A lysine on one strand of the target sat at the heart of this site, flanked by arginines, a second lysine and a few hydrophobic side chains. The target was the UPF0235 protein RAS1_40680 from Planctomycetota, and the binder was a nanobody. All the structures and outcomes here came from computation, and none from a laboratory measurement.

The target sequence, possibly one domain of the protein: MTLDCLQLTESPAGVEFQIKVVPGASRDRVAGVLGTALKIAVSAPPEAGKANAAIIELLAARLAVRRKDVEIVSGHTQARKRIRVAGVSAVEVRQRLRQSDG

The starting nanobody: QVQLVESGGGLVQAGASLRLSCAASGSIFSSAFIEMGWYRQAPGKQRELVAAINTRNGNTNYADSVKGRFTISRDRAKNMVYLQMNSLKPEDTAVYYCNFEEFDDDYDYTSWGQGTQVTVSS

Here is the predicted structure of the unmutated complex.
């Protein structure tokens, strides 16, 4: 997975980035980078609460953090969402996204 | 394929306004999610989102640093996307890129313009 354009912002609260959610997938997965955002495919519509829960679960597993460490900061009912992940650095996020692609 | 041509950049003083234009042409996969937007890249920095618009439902998204000053809009008849930039600051200095994205579960298409320089002097 090529992550060169993925924008990650570090702060004391963790790492923030944007995602773009695509519905209709057969399984939930991290599916690459679109613009500066991480593409996430899910089976539920991006406006549904089930989609948000699936996103949190997927990212927590992929980034090796607890579910409570993953927060949807904005865009709860939109395809473009802002995510914050506590307890990791931007370097760790990039590494963990690359390693699972592999 | 989608081709993007930007215009409207230039050198202005702080506090001024500029309007960027992006003309889109080419083939579009009509059943996919389509987003157009403006990104910028200053020297030594990563390219960052400035503003995006979902071309099907009109939803917009802005970087925190430009909210209230910049407005993205679309002219569907002309296949144009605009960025109205008001109250410009020296930190807005960057190359601004138009972006087109068309995607669904198994399909990605991304196109970038060549960029237009915006320079805001203090």
């Amino acid at each position: 997975m090529t992550l060169d354009c993925l924008q990650l912002t570090e702060s004391p609260a963790g790492v923030e980035f944007q995602i773009k959610v695509v519905p209709g997938a057969s399984r939930d997965r991290v599916a690459g980078v679109l613009g500066t955002a991480l593409k996430i495919a899910v089976s539920a519509p991006p406006e549904a609460g089930k989609a948000n829960a699936a996103i949190i679960e997927l990212l927590a597993a992929r980034l090796a953090v607890r579910r409570k460490d993953v927060e949807i900061v904005s865009g709860h009912t939109q395809a473009r969402k802002r995510i914050r992940v506590a307890g990791v650095s931007a370097v760790e996020v990039r590494q963990r996204l690359r390693q699972s692609d592999g | 394929q989608v081709q993007l041509v930007e215009s409207g950049g230039g050198l202005v003083q702080a506090g001024a306004s500029l309007r960027l234009s992006c003309a889109a042409s080419g083939s579009i996969f009509s059943s996919a999610f389509i987003e157009m937007g403006w990104y910028r890249q200053a020297p030594g920095k990563q390219r960052e989102l400035v503003a995006a618009i979902n071309t099907r439902n009109g939803n917009t998204n802005y970087a925190d640093s430009v909210k209230g000053r910049f407005t993205i809009s679309r002219d569907r008849a002309k296949n144009m996307v605009y960025l109205q930039m008001n109250s410009l600051k020296p930190e807005d200095t960057a190359v601004y890129y138009c972006n087109f994205e068309e995607f669904d579960d198994d399909y990605d298409y991304t196109s970038w313009g060549q960029g237009t320089q915006v320079t805001v002097s203090s």

Numbering ran sequentially along each chain, without an antibody scheme. That central lysine was K20, and it began in salt bridges with the binder's E35 in CDR1 and E101 in CDR3. Each round altered the best design so far, which we will call the baseline.

## Round 1

When the binder underwent E101W and F103W, both in CDR3, its complex was predicted to form less readily. Besides pairing with the target's K20, E101 had touched L34 and hydrogen-bonded to the G35 backbone, while F103 had rested against K20, V22 and L34. The variant had no reliable pose. Lost charge or added bulk could have been responsible, and the starting design stayed.

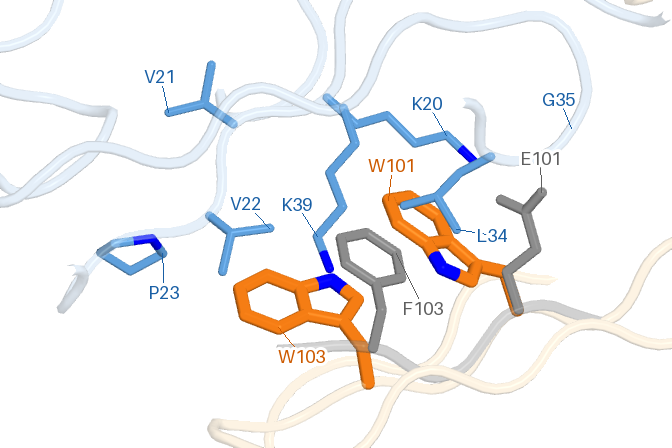
E101W and F103W, laid onto the earlier pose near target K20, V22 and L34, with old side chains gray, new ones orange and target residues blue. These views use one predicted model apiece and draw its polar contacts as dashes; the discussion ignores those that don't recur across predictions.

## Round 2

With D105V in CDR3, predicted affinity increased. The aspartate had touched the target's A25 and formed a salt bridge with R29. Valine gave up that bridge, but lay against both G24 and A25 and kept the backbone hydrogen bonds to R29 and K39. Perhaps the extra packing outweighed the charge in this setting. The variant became the baseline.

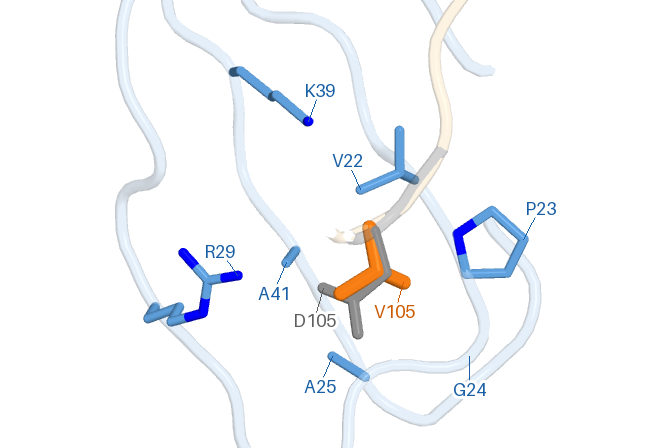
D105V beside target G24, A25, R29 and K39.

## Round 3

The computed affinity of the variant carrying F33R in CDR1 and D104H in CDR3 rose above the baseline. F33 had made no steady contact, and arginine only grazed the target's V22 and P23. Histidine kept the backbone hydrogen bond to K39, while the binder's Q46 gained one to the target's D4 backbone. These small shifts did not clearly explain the gain, and both replacements were carried forward.

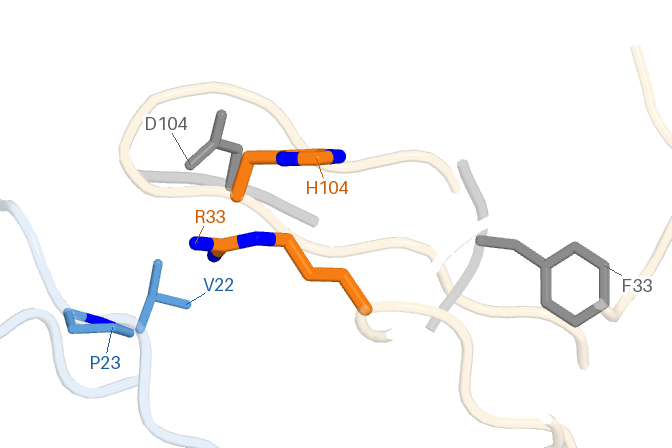
D104H and F33R, with target V22 and P23.

## Round 4

Three CDR3 replacements, E101G, Y107E and D108E, made predicted binding much weaker. Glycine lost the salt bridge to the target's K20 and the hydrogen bond to G35. Position 107 lost its faint touch on K39, and E108 only brushed that lysine, where D108 had formed a salt bridge. The binder's D64 also parted from the target's R82. Losing three charge pairs plausibly outweighed a few new framework contacts, and the baseline stood.

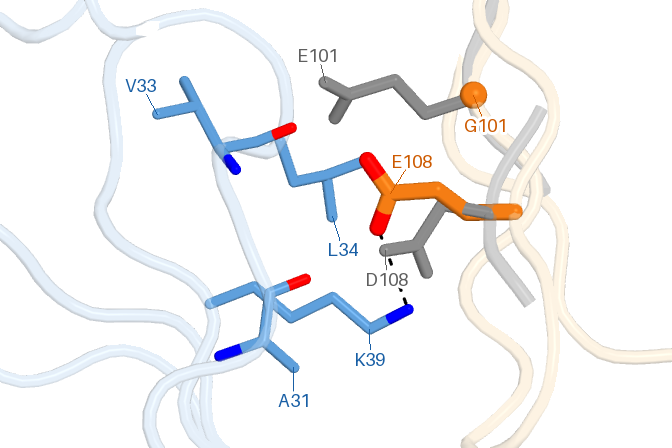
D108E and E101G near target L34 and K39, with the old binder laid onto the new pose.

## Round 5

N59L in CDR2 with D106T in CDR3 gave what was expected to be a worse binder. Leucine sat against the target's Q78, as asparagine had. Threonine, however, lost the salt bridge that D106 made with R29 in the baseline, and the binder's V105 lost contacts with V22 and K39. That suggested a loosened loop, though neither replacement was tested alone. Both were dropped.

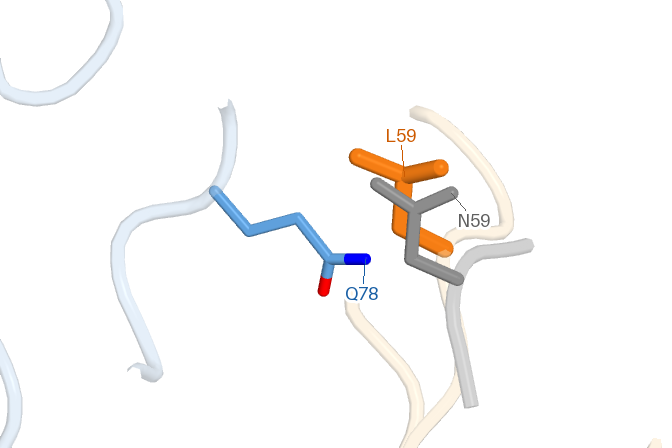
N59L beside target Q78.

## Round 6

For A52F in CDR2, with F103Y and V105P in CDR3, the model reported severely impaired binding. A52 had just reached the target's R80, F103 had filled a largely nonpolar patch, and V105 had made backbone hydrogen bonds to R29 and K39. No dependable pose remained. Proline lacks a backbone NH and may have disrupted that bonding, but the larger aromatics were suspects too. We kept the baseline.

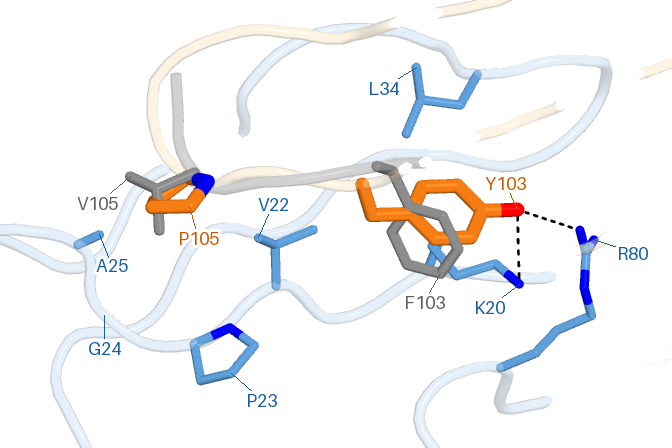
V105P and F103Y near target K20, V22, A25 and L34.

## Round 7

Once the binder took on N61Y in CDR2 and D108N in CDR3, the modelled complex formed less readily. The pose changed: position 61 moved from the target's R80 to H76, and position 108 left L34 and K39 to skim Q18 and R82. Neutral asparagine could not keep a salt bridge, which may have helped dislodge the binder. Neither replacement was retained.

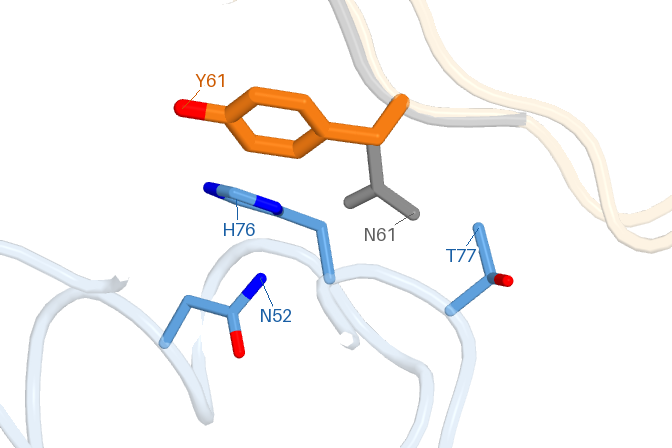
N61Y near target N52, H76 and T77, with the old binder laid onto the new pose.

## Round 8

With R33L, E35A and F103R, predicted affinity decreased sharply, and the binder could not be placed with confidence. R33 had made only light contact, but E35 had bridged the target's K20 and R80. Removing that acid while putting an arginine where F103 had met K20 probably worked against an already positive surface. The baseline was unchanged.

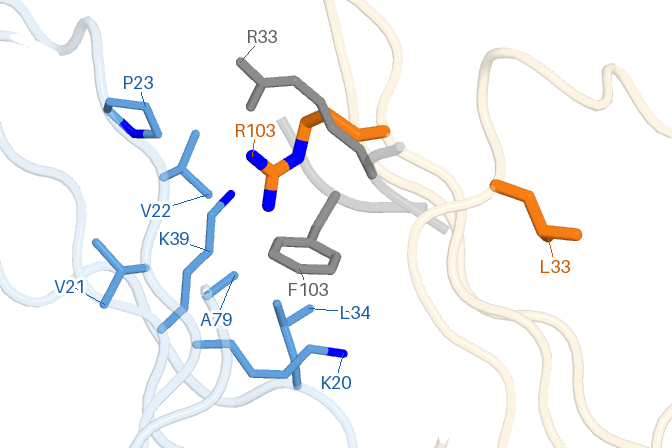
F103R and R33L, laid onto the earlier pose near target K20, V22, P23 and L34.

## Round 9

The R33W and N61Q variant's computed affinity sank far below the baseline. R33 had grazed the target's V22 and P23, and N61 had leaned on R80. With no trustworthy pose, the contacts could not tell us whether the bulky ring or the longer amide was at fault. Both were set aside.

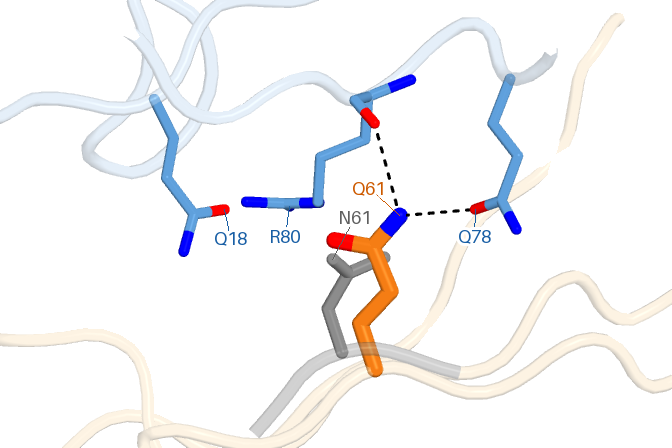
N61Q near target Q18, Q78 and R80.

## Round 10

E101W on its own made predicted binding much weaker, with no credible pose. Here the loss belonged to a single position. Tryptophan could not reproduce the glutamate's salt bridge to the target's K20, and was probably an awkward fit beside L34 and G35. The glutamate stayed.

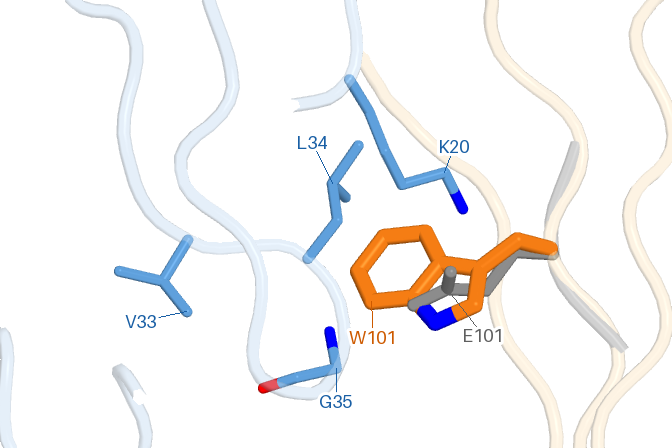
E101W, laid onto the earlier pose near target K20, L34 and G35.

## Round 11

D108L, also alone, yielded what was expected to be a far worse binder. The aspartate had touched the target's L34 and K39 and paired with the lysine's charge. Leucine might have suited L34, but it offered no charge, and no convincing pose emerged. The salt bridge seemed to matter more than added hydrophobicity, and D108 remained.

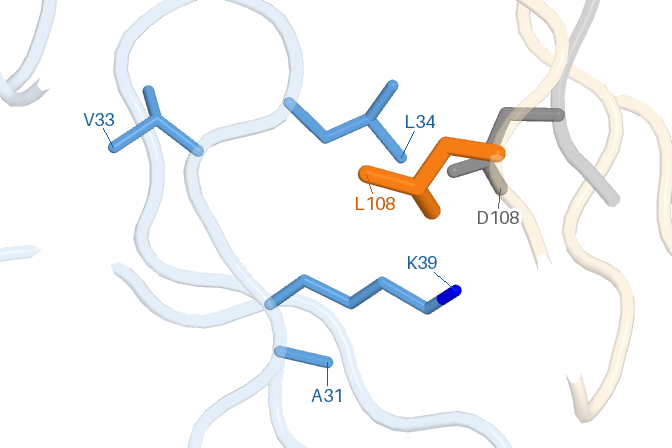
D108L near target A31, V33, L34 and K39.

## Round 12

The model's verdict on R33N, A52L and F103Y was greatly impaired binding. Asparagine lost the light touch at position 33, while leucine now pressed against the target's R80. Tyrosine hydrogen-bonded to K20 and kept L34, but lost the phenylalanine's contacts with V22 and A79. The binder's N59 also left the target's Q78. The new contacts apparently did not repay these losses, and the baseline held.

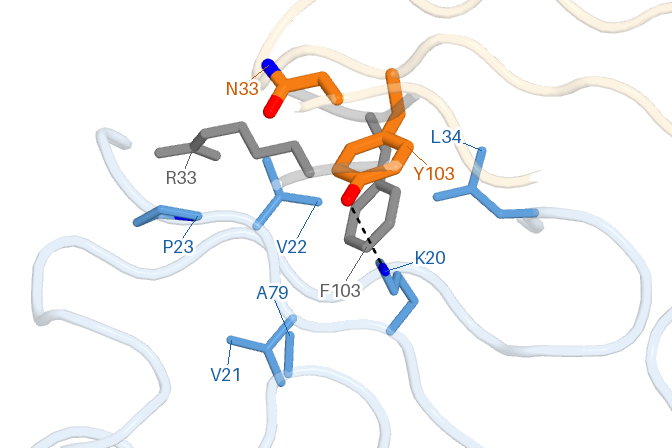
F103Y and R33N near target K20, V22, L34 and A79.

## Round 13

When the binder received N59T, E101Q and D108Y, its complex was predicted to form far less readily. N59 had touched the target's Q78, and the two acids had paired with K20 and K39. Glutamine kept roughly the shape of glutamate without its charge, and tyrosine removed the other acid. That double loss probably explained the lack of a reliable pose. Nothing was carried forward.

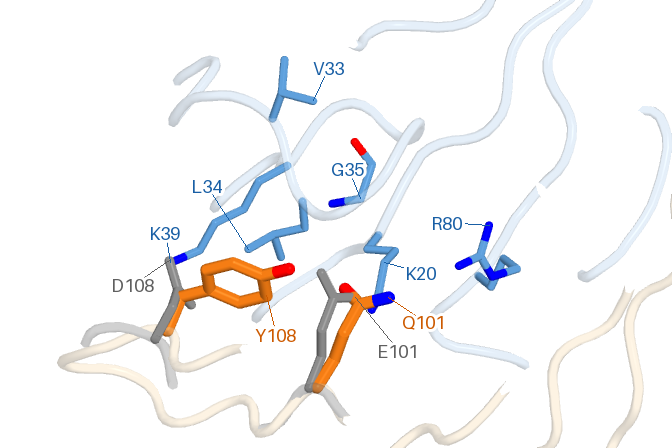
E101Q and D108Y, laid onto the earlier pose near target K20, L34 and K39.

## Round 14

With N61R, E101D and F103Y, modelled affinity fell steeply, and the pose became uncertain. Aspartate kept the charge at 101, but may have been too short to reach both the target's K20 and G35. Arginine added positive charge where N61 had touched R80, and tyrosine added a hydroxyl near nonpolar residues. These effects could not be separated, and all three replacements were dropped.

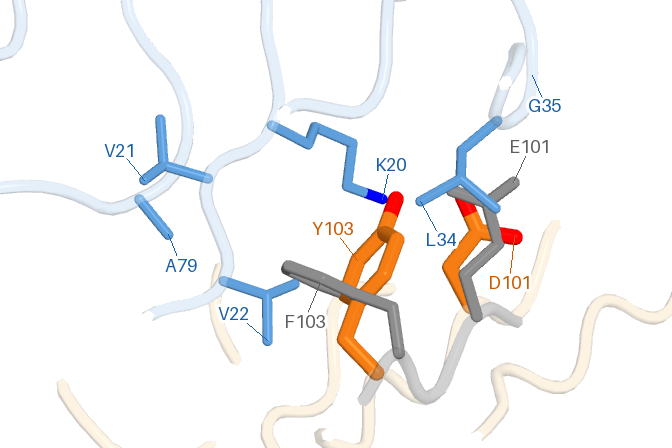
F103Y and E101D, laid onto the earlier pose near target K20, V22, L34 and G35.

## Round 15

The E35T variant's predicted affinity dropped well below the baseline. This CDR1 glutamate had formed salt bridges with both K20 and R80 on the target. Short, neutral threonine could supply neither, a likely reason that no dependable pose was found. E35 was kept.

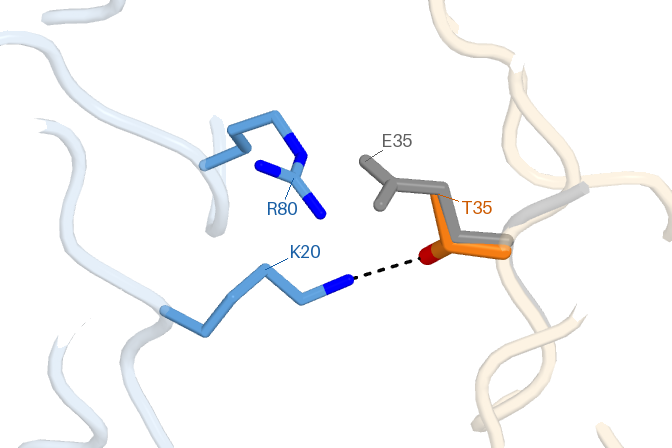
E35T near target K20 and R80.

## Round 16

E101P made computed binding much weaker and left the binder without a secure pose. Proline removed the charge facing the target's K20 and constrained the CDR3 backbone. Every variant altered at 101 had fared worse, suggesting a need for glutamate's charge and reach together. The baseline stayed.

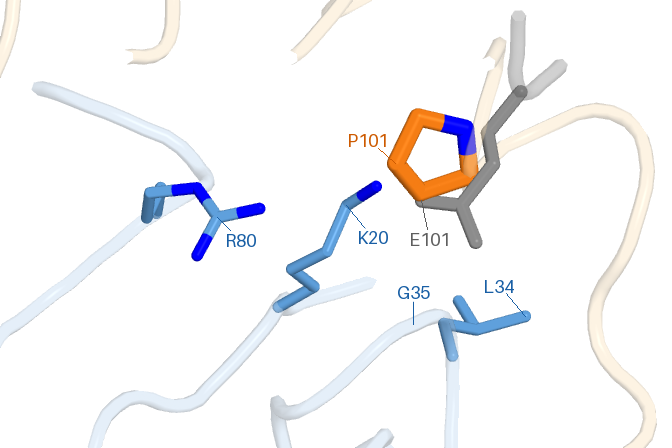
E101P, laid onto the earlier pose near target K20, L34 and G35.

## Round 17

R33W alone produced what was predicted to be a far worse binder. Tryptophan settled against the target's P23 and A79, making more contact than arginine had. Elsewhere, though, the binder's Q46 and V105 lost their hydrogen bonds to the target's D4 and K39. The ring may have nudged the binder out of register, and it could have accounted for round 9 as well. R33 remained.

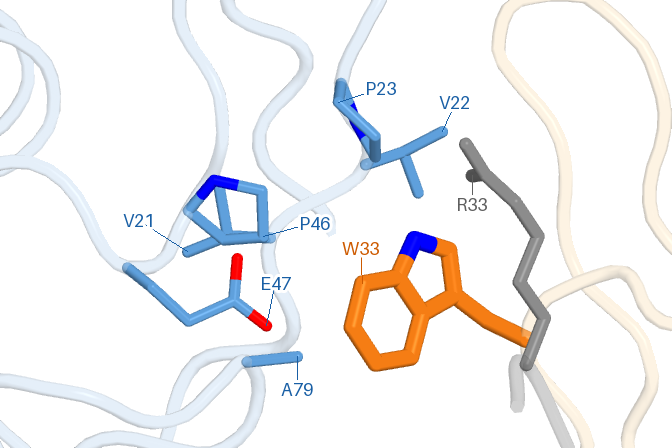
R33W near target V22, P23 and A79.

## Round 18

For N59A, V105D and Y107F, the model indicated improved binding. Alanine still touched the target's Q78, and phenylalanine brushed K39 as tyrosine had. The restored D105 gave up packing on V22 and G24, but regained the R29 salt bridge and added a hydrogen bond to the S26 backbone. The binder's Q46 lost its bond to the target's D4. Since valine had beaten aspartate in round 2, either the surroundings changed the preference or the other replacements supplied the gain. All three were kept.

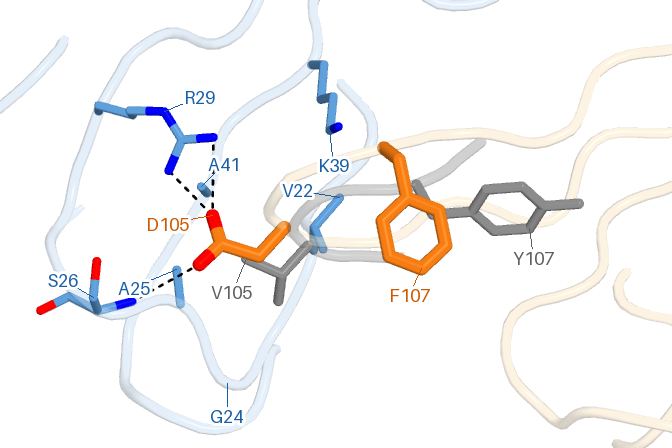
V105D and Y107F near target A25, S26, R29 and K39.

## The design and its target

That last variant was the best overall. It carried F33R, N59A, D104H and Y107F, had a confidently modelled interface, and was predicted to bind far better than the starting design.

The final sequence: QVQLVESGGGLVQAGASLRLSCAASGSIFSSARIEMGWYRQAPGKQRELVAAINTRNGATNYADSVKGRFTISRDRAKNMVYLQMNSLKPEDTAVYYCNFEEFHDDFDYTSWGQGTQVTVSS

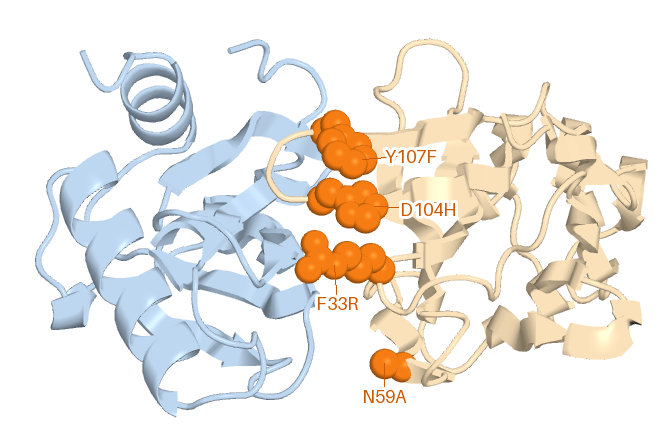
The whole final complex, with the target pale blue, the binder pale orange and side chains that differ from the start as orange spheres.

So what did this target want? Above all, the predictions favored acids placed against its positive charges: the binder's E35 between the target's K20 and R80, E101 at K20, and D108 at K39. Each was supported by a single replacement that sharply reduced predicted binding. The binder's D64 also paired with the target's R82, although it was never varied.

The favored designs kept phenylalanine at 103 against the target's K20, V22 and L34, and asparagine at 61 against R80, though both were only replaced in combinations. Binder positions 104 and 105 held the target's K39 and R29 through backbone hydrogen bonds, and 105 accepted either valine or aspartate.

The predictions argued against neutralizing the three key acids or placing tryptophan at 33. More tentatively, they disfavored resizing those acids, enlarging 52 or 103, and putting proline at 105.